The target is glutathione peroxidase from Alphaproteobacteria.

Target sequence: MAAERVHGLEFPGIDGEALDLDRFEGQPLLLANTASRCGFTQQYAALQDLWQRYRDQGLVVIGMPSGDFNQELADAEAIRSFCEVNFGIDFPMTDKLATRGPDRHPFFAAVEAQLGAAALPRWNFHKYLVDRDGNLVAAWPSQVRPDSAEIRRAIQSVL

Starting binder sequence: QSFIEVLMSEGKSMAEYLKENNEPLDDEPAEYMFETAKAFFGEVDEATLKEGREKLKKYFKEEAQ

Structure prediction before any mutation:
């Protein structure tokens, strides 16, 4: 089977409108599963910095809130407000997604198919890099900072 | 909040998650959480890192019983 292109995926947007990634066709993507009550929410600030630094070169940073690790707020407006108020987040965000189980969003099936089960989220703030052709090319666990040299070099390689 | 406070708060949450999902509470997930916390605190002296790592591993071992 051919691997699914990430830009062909459909997401619910945090603002109540669909966030269809085909609007970003030809652009590299950095996606992260997030949670507002996680002890590591400083990663939001690092993700915003990457967004500000690389958006004019085509990178799109996308936040994917999830309650799977029991650290997310109940509704989309609360999540959006928390992110904007505390970190000035203005990159695109999805509505809450399941990352595990039979109801997981197809993005996570693509992660497993293209990068293997070890790349699936084990906690909040896993990061995923998608190249301009829609292929998943890298994943990083929670302990790799979004603003690390490793992630910055990977971003630069797909710009 | 101190490094150990954040580490243990997140570690307890992870231990509860792992138990709810019938996943092992061995050294590997404890080490995963320790490395995550370490990455996001500034410089933490080696004695505090050692204390935190041992405290979290002990907690996971106790919760596994």
């Amino acid at each position: 089977m051919a691997a699914e292109r990430v830009h062909g995926l459909e997401f619910p947007g945090i603002d109540g409108e669909a966030l269809d990634l085909d609007r970003f066709e030809g652009q590299p993507l950095l996606l992260a599963n997030t949670a507002s009550r996680c002890g590591f929410t400083q990663q939001y600030a690092a993700l915003q910095d990457l967004w500000q630094r690389y958006r004019d070169q085509g990178l799109v940073v996308i936040g994917m809130p999830s309650g799977d690790f029991n650290q997310e707020l109940a509704d989309a407006e609360a999540i959006r407000s928390f992110c904007e108020v505390n970190f000035g987040i203005d990159f695109p965000m999805t509505d809450k997604l399941a990352t595990r189980g039979p109801d997981r969003h197809p993005f996570f099936a693509a992660v497993e198919a293209q990068l293997g089960a070890a790349a699936l989220p084990r906690w909040n703030f896993h990061k995923y890099l998608v190249d301009r052709d829609g292929n998943l090319v890298a994943a990083w666990p929670s302990q790799v900072r979004p603003d690390s040299a490793e992630i910055r070099r990977a971003i630069q390689s797909v710009l | 909040q101190s490094f150990i406070e954040v580490l243990m708060s997140e570690g307890k949450s992870m231990a509860e998650y792992l138990k709810e999902n019938n996943e092992p509470l061995d050294d590997e997930p404890a080490e995963y959480m320790f490395e995550t916390a370490k990455a996001f605190f500034g410089e933490v002296d080696e004695a505090t890192l050692k204390e935190g790592r041992e405290k979290l591993k002990k907690y996971f071992k106790e919760e596994a019983q």

All structures and outcomes described here are computed predictions, not laboratory measurements.

The first variant combines E23L, Y32E and F40Y and is computed to be about level with the starting design. Binder Leu23 gives up a salt bridge to target Arg100. Glu32 trades the tyrosine's hydrogen bonds to target His126 and Ser142 for a salt bridge to Arg122, while binder Glu28 loses its own bridge to that arginine. Tyr40 rests on target Phe40 and Gln42 instead of the patch around Gln143 and Arg145. Gains and losses may cancel. The starting design remains the parent, the best design so far and the basis for further changes.

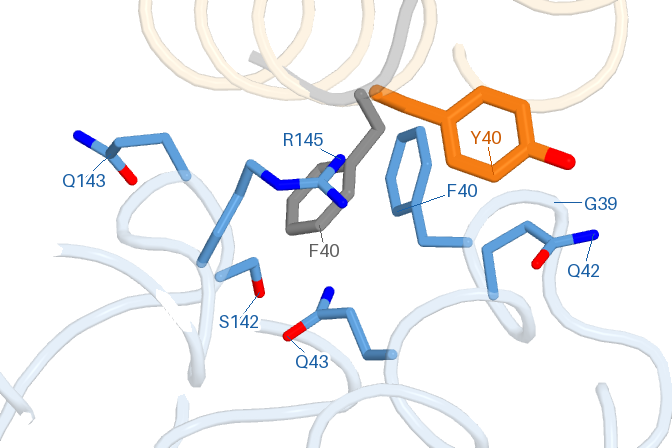
Binder change F40Y beside target Phe40, Gln42, Gln143 and Arg145, with the old side chain gray, the new one orange and target residues blue. These views use one predicted model apiece and draw its polar contacts as dashes; some don't hold up in repeat predictions, and the text doesn't count them.

With E23H and Y32W, the variant is expected to be a weaker binder than the parent. His23 does not hold target Arg100, and Trp32 reaches target Trp123 and Gln143 but lacks the hydrogen bonds to His126 and Ser142. Binder Ala39 also loses its backbone hydrogen bond to target Arg145, suggesting that the larger ring may disturb the seating of the binder's second helix. Neither change is kept.

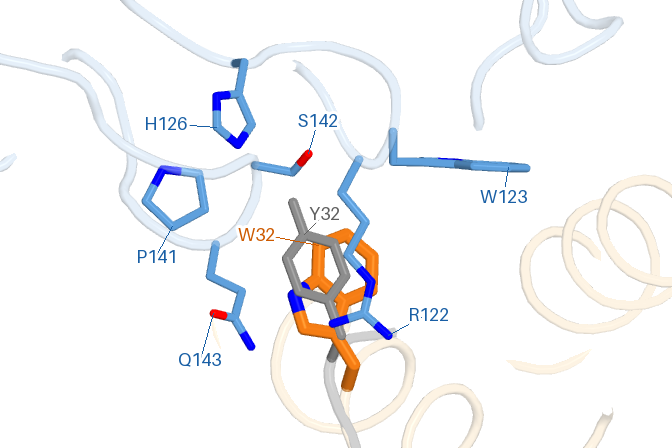
Binder change Y32W near target Arg122, Trp123, His126 and Ser142.

Y32Q and T36Q together are computed to be strongly unfavorable. In the parent, these second-helix residues lie against the target, Tyr32 on Arg122, Pro141 and Ser142, and Thr36 on Phe40, Ser142 and Gln143. Flexible, polar glutamines may cover this surface poorly, but the variant has no reliable predicted placement against which to check that idea. The parent stands.

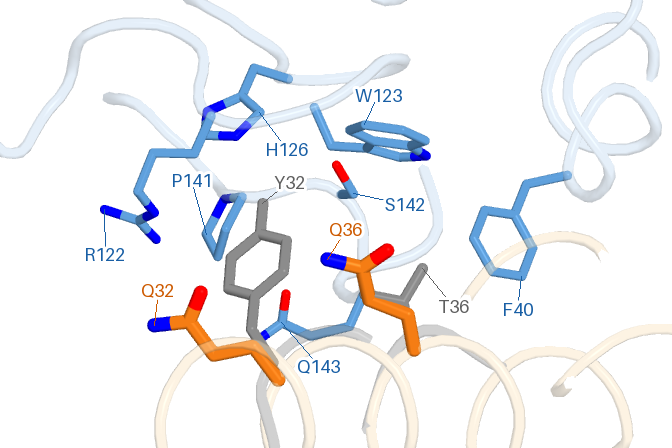
Binder changes Y32Q and T36Q with target Phe40, Arg122, Ser142 and Gln143.

Pairing M14F with P29F gives what is expected to be a much weaker binder. Phe14 meets target Trp123 as the methionine does, and Phe29 leans on target Arg122, which the proline only grazes. However, binder Glu23 and Glu28 lose their salt bridges to target Arg100 and Arg122, and binder Tyr32 its hydrogen bond to target His126. The added bulk may displace these polar partners, though neither change is isolated. Both are dropped.

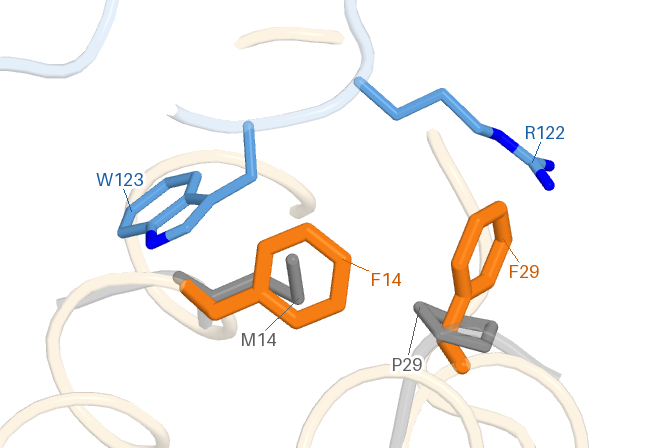
Binder changes M14F and P29F next to target Arg122 and Trp123.

The variant carrying Y17R and E28Y is computed to be highly unfavorable. The parent's Tyr17, in the first helix, lies against target Phe69, Arg100 and Trp123 and hydrogen-bonds to Arg100, while its Glu28 pairs with target Arg122. Adding a positive charge and removing a negative one plausibly suits these arginines badly. The variant cannot be placed on the target with confidence and is set aside.

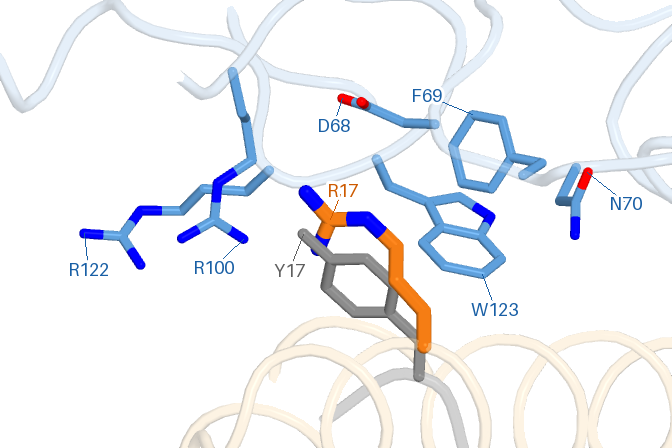
Binder change Y17R among target Phe69, Arg100 and Trp123.

For E10Q, E28Y and Y32R together, the expectation is a far weaker binder. In the parent, Glu10 sits against the target loop from Cys38 to Phe40 and hydrogen-bonds to the Gly39 backbone, Gln71 and Trp123. The other changes remove an acid and add a base beside target Arg122, which could cause repulsion. With no dependable model of the complex, the contributions cannot be separated, and the parent is retained.

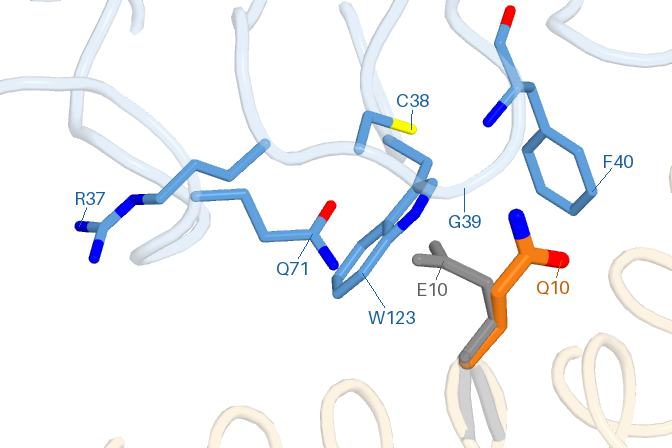
Binder change E10Q, with the variant laid onto the parent's pose, near target Cys38, Gly39, Gln71 and Trp123.

M14Y with A37Y is computed to be favorable. Tyr14 preserves the contact with target Trp123 and adds a hydrogen bond to Arg122. On the second helix, Tyr37 keeps the alanine's contact with target Phe40 and hydrogen-bonds to Trp123, as binder Glu10 gives up its bond to that residue. A ring tipped with a hydroxyl seems to suit this mixed aromatic and polar surface, although the gain belongs to the pair. This variant becomes the parent.

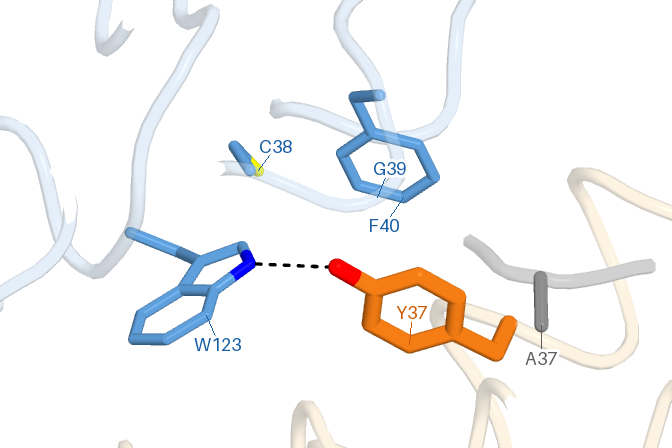
Binder change A37Y beside target Gly39, Phe40 and Trp123.

Adding S9D and F40W is expected to make a stronger binder. Position 9, in the first helix, has no stable target contact as either serine or aspartate. Trp40 stays against target Phe40, Gln43 and Arg145 and retains the backbone hydrogen bond to Arg145, but leaves Gln42 and Gln143. The broader ring may fill the site better, though the contacts alone do not explain the gain. Both changes pass into the parent.

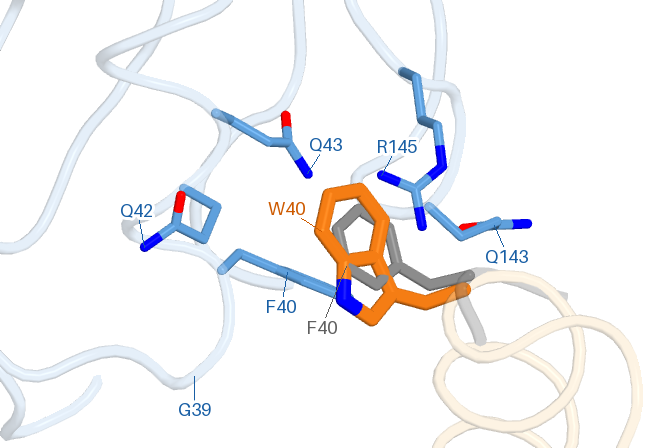
Binder change F40W among target Phe40, Gln43 and Arg145.

The combination of E10I, Y14W and N21D is computed to be very unfavorable. Ile10 still touches target Trp123 but cannot make the glutamate's hydrogen bonds to Gly39 and Gln71. Trp14 contacts target Arg122 without hydrogen-bonding to it, and binder Tyr37 loses its bond to target Trp123. Asp21 gains a salt bridge to target Arg100 as binder Glu23 loses one. The missing hydrogen bonds probably dominate, and the variant is discarded.

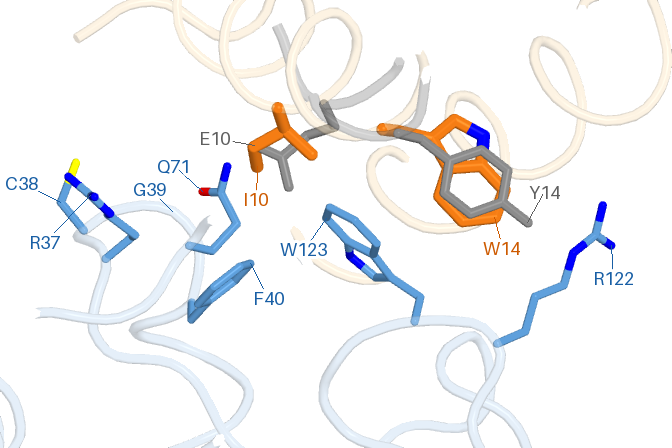
Binder changes E10I and Y14W with target Gly39, Gln71, Arg122 and Trp123.

T36I and W40Y leave predicted binding essentially unchanged. Ile36 keeps the threonine's contacts with target Phe40 and Gln143 and extends to Trp123. Tyr40 covers much the same site as the tryptophan, adds target Gln143 and preserves the backbone hydrogen bond to Arg145. Both second-helix positions appear to tolerate related side chains, but the extra contacts bring no clear benefit, so the parent stays.

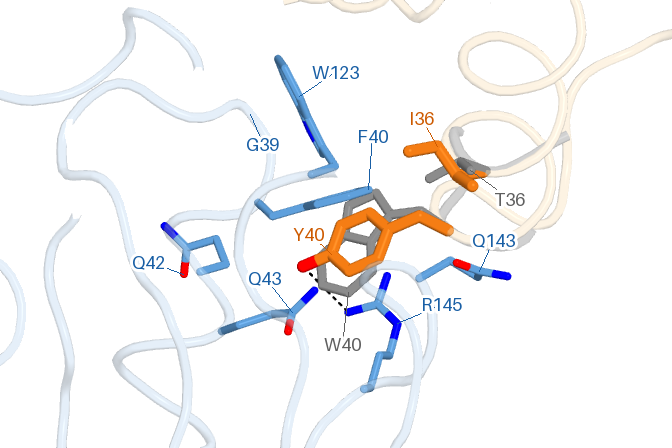
Binder changes W40Y and T36I near target Phe40, Trp123, Gln143 and Arg145.

A variant with M33F and Y37D is expected to bind much more weakly. Asp37 makes no lasting contact, whereas the tyrosine rests on target Phe40 and hydrogen-bonds to Trp123. Phe33 touches both of those target residues, but the binder shifts, and its Thr36 and Ala39 lose contact with target Phe40 and Gln143, respectively. Either the lost ring at 37 or the added bulk at 33 could be responsible. Neither is carried forward.

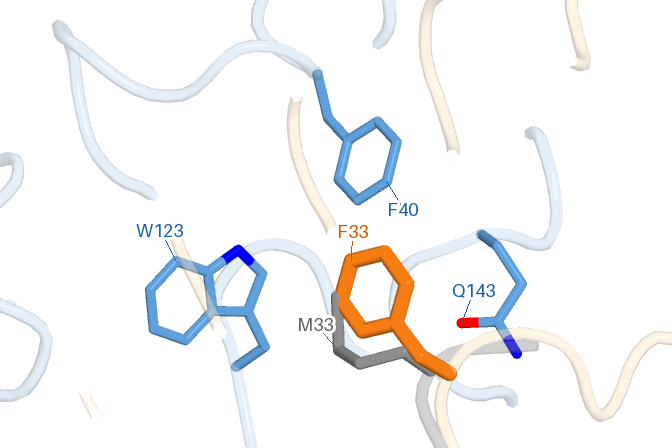
Binder change M33F, with the parent laid onto the new pose, beside target Phe40, Trp123 and Gln143.

The first-helix changes I4V, V6I and E16T are computed to be favorable as a set. Positions 4 and 6 have no persistent target contact before or after, and position 16 only brushes target Asn70 in both designs. Binder Tyr37 gains packing against target Trp123, which may reflect a subtle adjustment of the helices, but the changed residues offer no direct explanation. All three enter the parent.

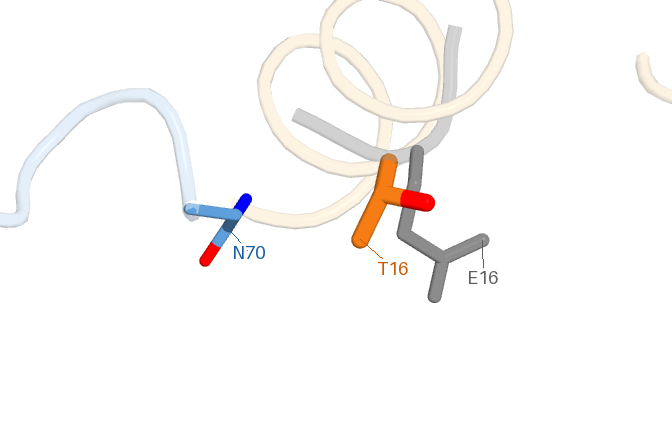
Binder change E16T next to target Asn70.

Introducing E23A and E28L is expected to yield a weaker binder. Glu23, in the binder's connecting loop, and Glu28, in its second helix, form salt bridges to target Arg100 and Arg122 that the nonpolar replacements cannot make. The first variant loses these same bridges at no net cost, but there Glu32 supplies another partner for Arg122. Here binder Tyr14 also loses its hydrogen bond to Arg122, so disengaging that arginine may be the greater problem. The glutamates stay.

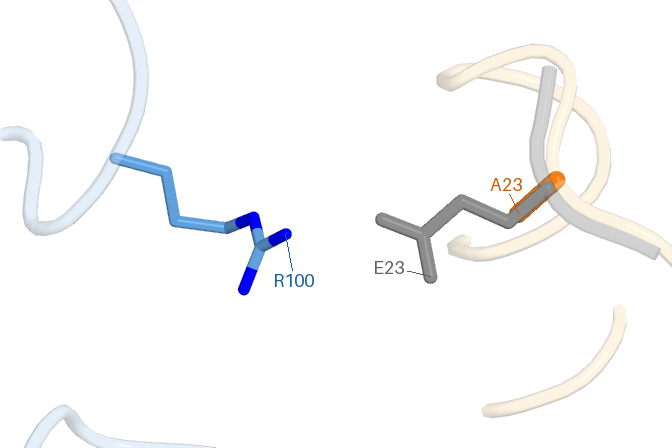
Binder change E23A beside target Arg100.

S13D, E28N and A39M are jointly computed to be unfavorable. Asp13 adds a hydrogen bond to target Gln71, and Met39 touches target Gln143 as the alanine does. Neutral Asn28, however, scarcely reaches target Arg122. Binder Tyr14 again loses its bond to that arginine, and binder Tyr32 and Tyr37 no longer pack against target Trp123. Loosening around these target residues probably outweighs the new bond, and the parent is unchanged.

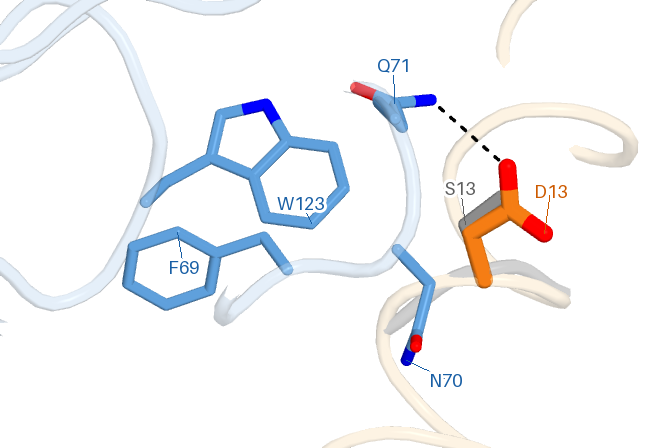
Binder change S13D near target Phe69, Asn70, Gln71 and Trp123.

With Y14W and Y17L, the design is expected to be a far weaker binder. Trp14 stays on target Trp123 but forfeits the hydrogen bond to Arg122, and Leu17 keeps target Phe69 but releases Arg100. Along the same helix, binder Ser13, Glu20 and Asn21 lose contacts with target Gln71, Asn70 and Arg100, respectively. The tyrosine hydroxyls may help hold this helix in position. Both tyrosines are retained.

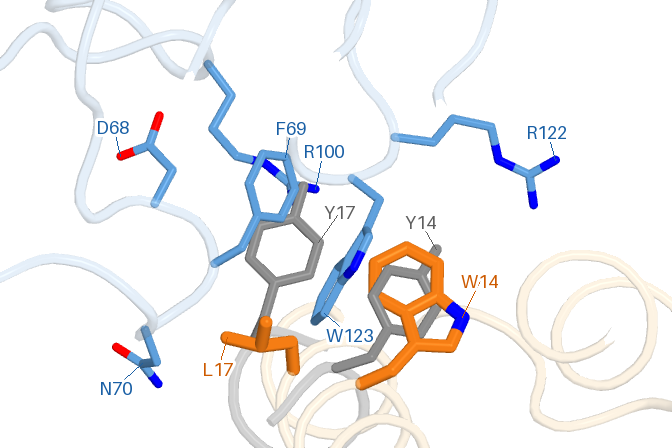
Binder changes Y17L and Y14W among target Phe69, Arg100, Arg122 and Trp123.

E10Q plus E20K is computed to be strongly unfavorable. The contacts explain little of this: Gln10 still hydrogen-bonds to target Gly39 and Gln71, Lys20 still bonds to target Asn70, and the loss elsewhere is binder Thr36 against target Gln143. Charge is a possible cause, since both changes make the first helix less negative opposite an arginine-rich site. The variant is not adopted.

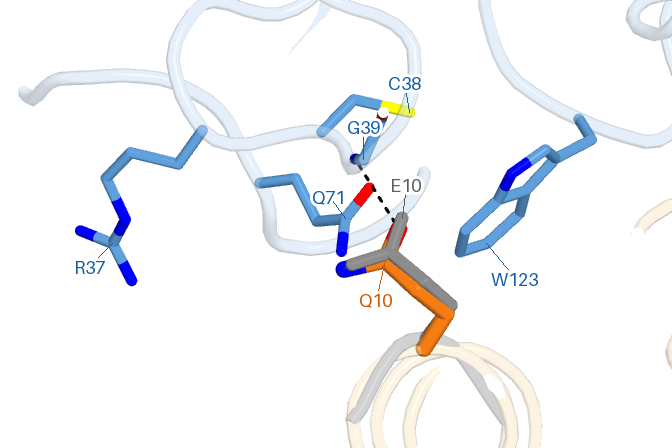
Binder change E10Q with target Arg37, Cys38, Gly39, Gln71 and Trp123.

The pairing of T36I and W40F is computed to be roughly neutral. Ile36 again adds contact with target Trp123. Binder Phe40 retains the tryptophan's partners, including the backbone hydrogen bond to target Arg145, and also reaches Gln42. Alongside Ile36, then, either smaller aromatic ring serves, which cautions against crediting tryptophan alone for the earlier gain from S9D and F40W. The parent keeps Thr36 and Trp40.

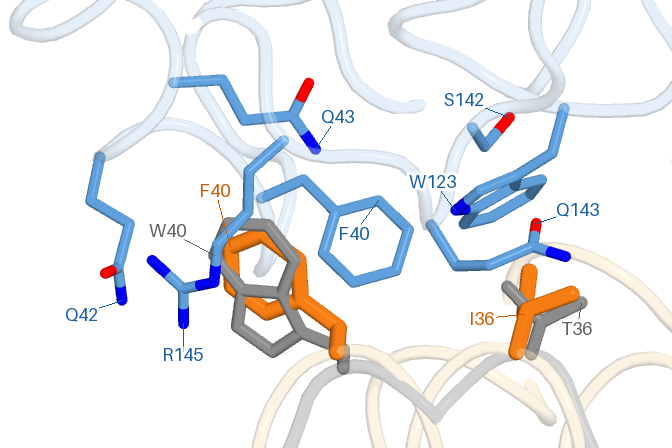
Binder changes W40F and T36I beside target Phe40, Gln42, Trp123 and Arg145.

Combining N21G and A39S is expected to produce a much weaker binder. Ser39 maintains the contact with target Gln143, but Gly21 loses the asparagine's packing and hydrogen bond to target Arg100. The salt bridges of binder Glu23 and Glu28 and the hydrogen bond of Tyr14 also disappear, while binder Leu25 and Asp26 engage target Arg122 instead. Glycine may loosen the end of the first helix and rearrange the adjoining loop, though its effect is not isolated. Both changes are rejected.

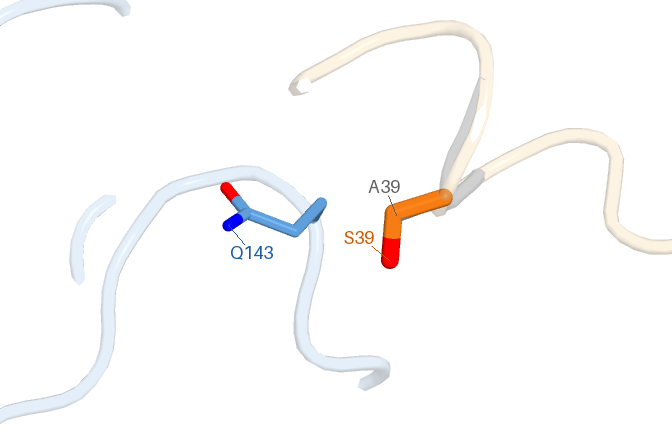
Binder change A39S next to target Gln143.

The best design overall carries I4V, V6I, S9D, M14Y, E16T, A37Y and F40W. Its interface is modelled with confidence, and it is expected to be a much stronger binder than the starting design.

Final binder sequence: QSFVEILMDEGKSYATYLKENNEPLDDEPAEYMFETYKAWFGEVDEATLKEGREKLKKYFKEEAQ

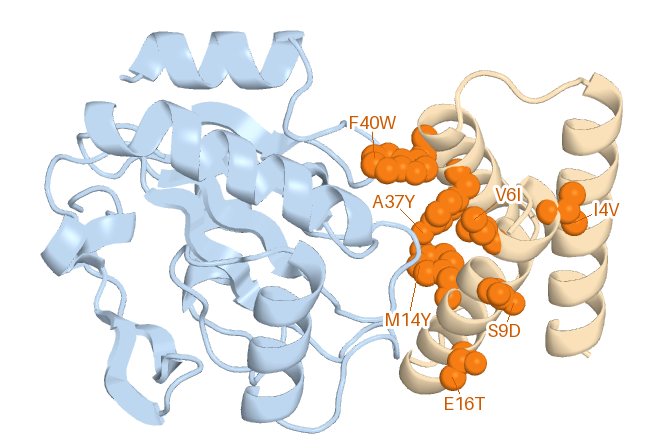
The whole final complex, with the target pale blue, the binder pale orange and side chains that differ from the start shown as orange spheres.

The predictions favor a binder that surrounds target Trp123 and Phe40 with aromatic and nonpolar groups while offering polar partners to target Arg100 and Arg122. Tyrosines at binder positions 14, 17 and 37 combine packing with hydrogen bonds to target Arg122, Arg100 and Trp123, respectively, and binder Tyr32 and Met33 add further cover for Trp123. In the second helix, threonine or isoleucine fits at 36, together with an aromatic residue at 40 whose backbone bonds to target Arg145. The favored polar residues on the binder are Glu10 facing target Gly39 and Gln71, Glu20 facing Asn70, Asn21 and Glu23 facing Arg100, and Glu28 facing Arg122.

The predictions disfavor making this binder face more positive, leaving target Arg122 without an acidic partner, or replacing the tyrosines at 14, 17 and 37. Glycine at 21, phenylalanine at 29 or 33, and paired glutamines at 32 and 36 also occur in strongly unfavorable variants. Because every variant combines changes, these preferences are inferred from groups of substitutions. Across them, added packing alone does not reliably help, and the favored designs keep both arginines engaged.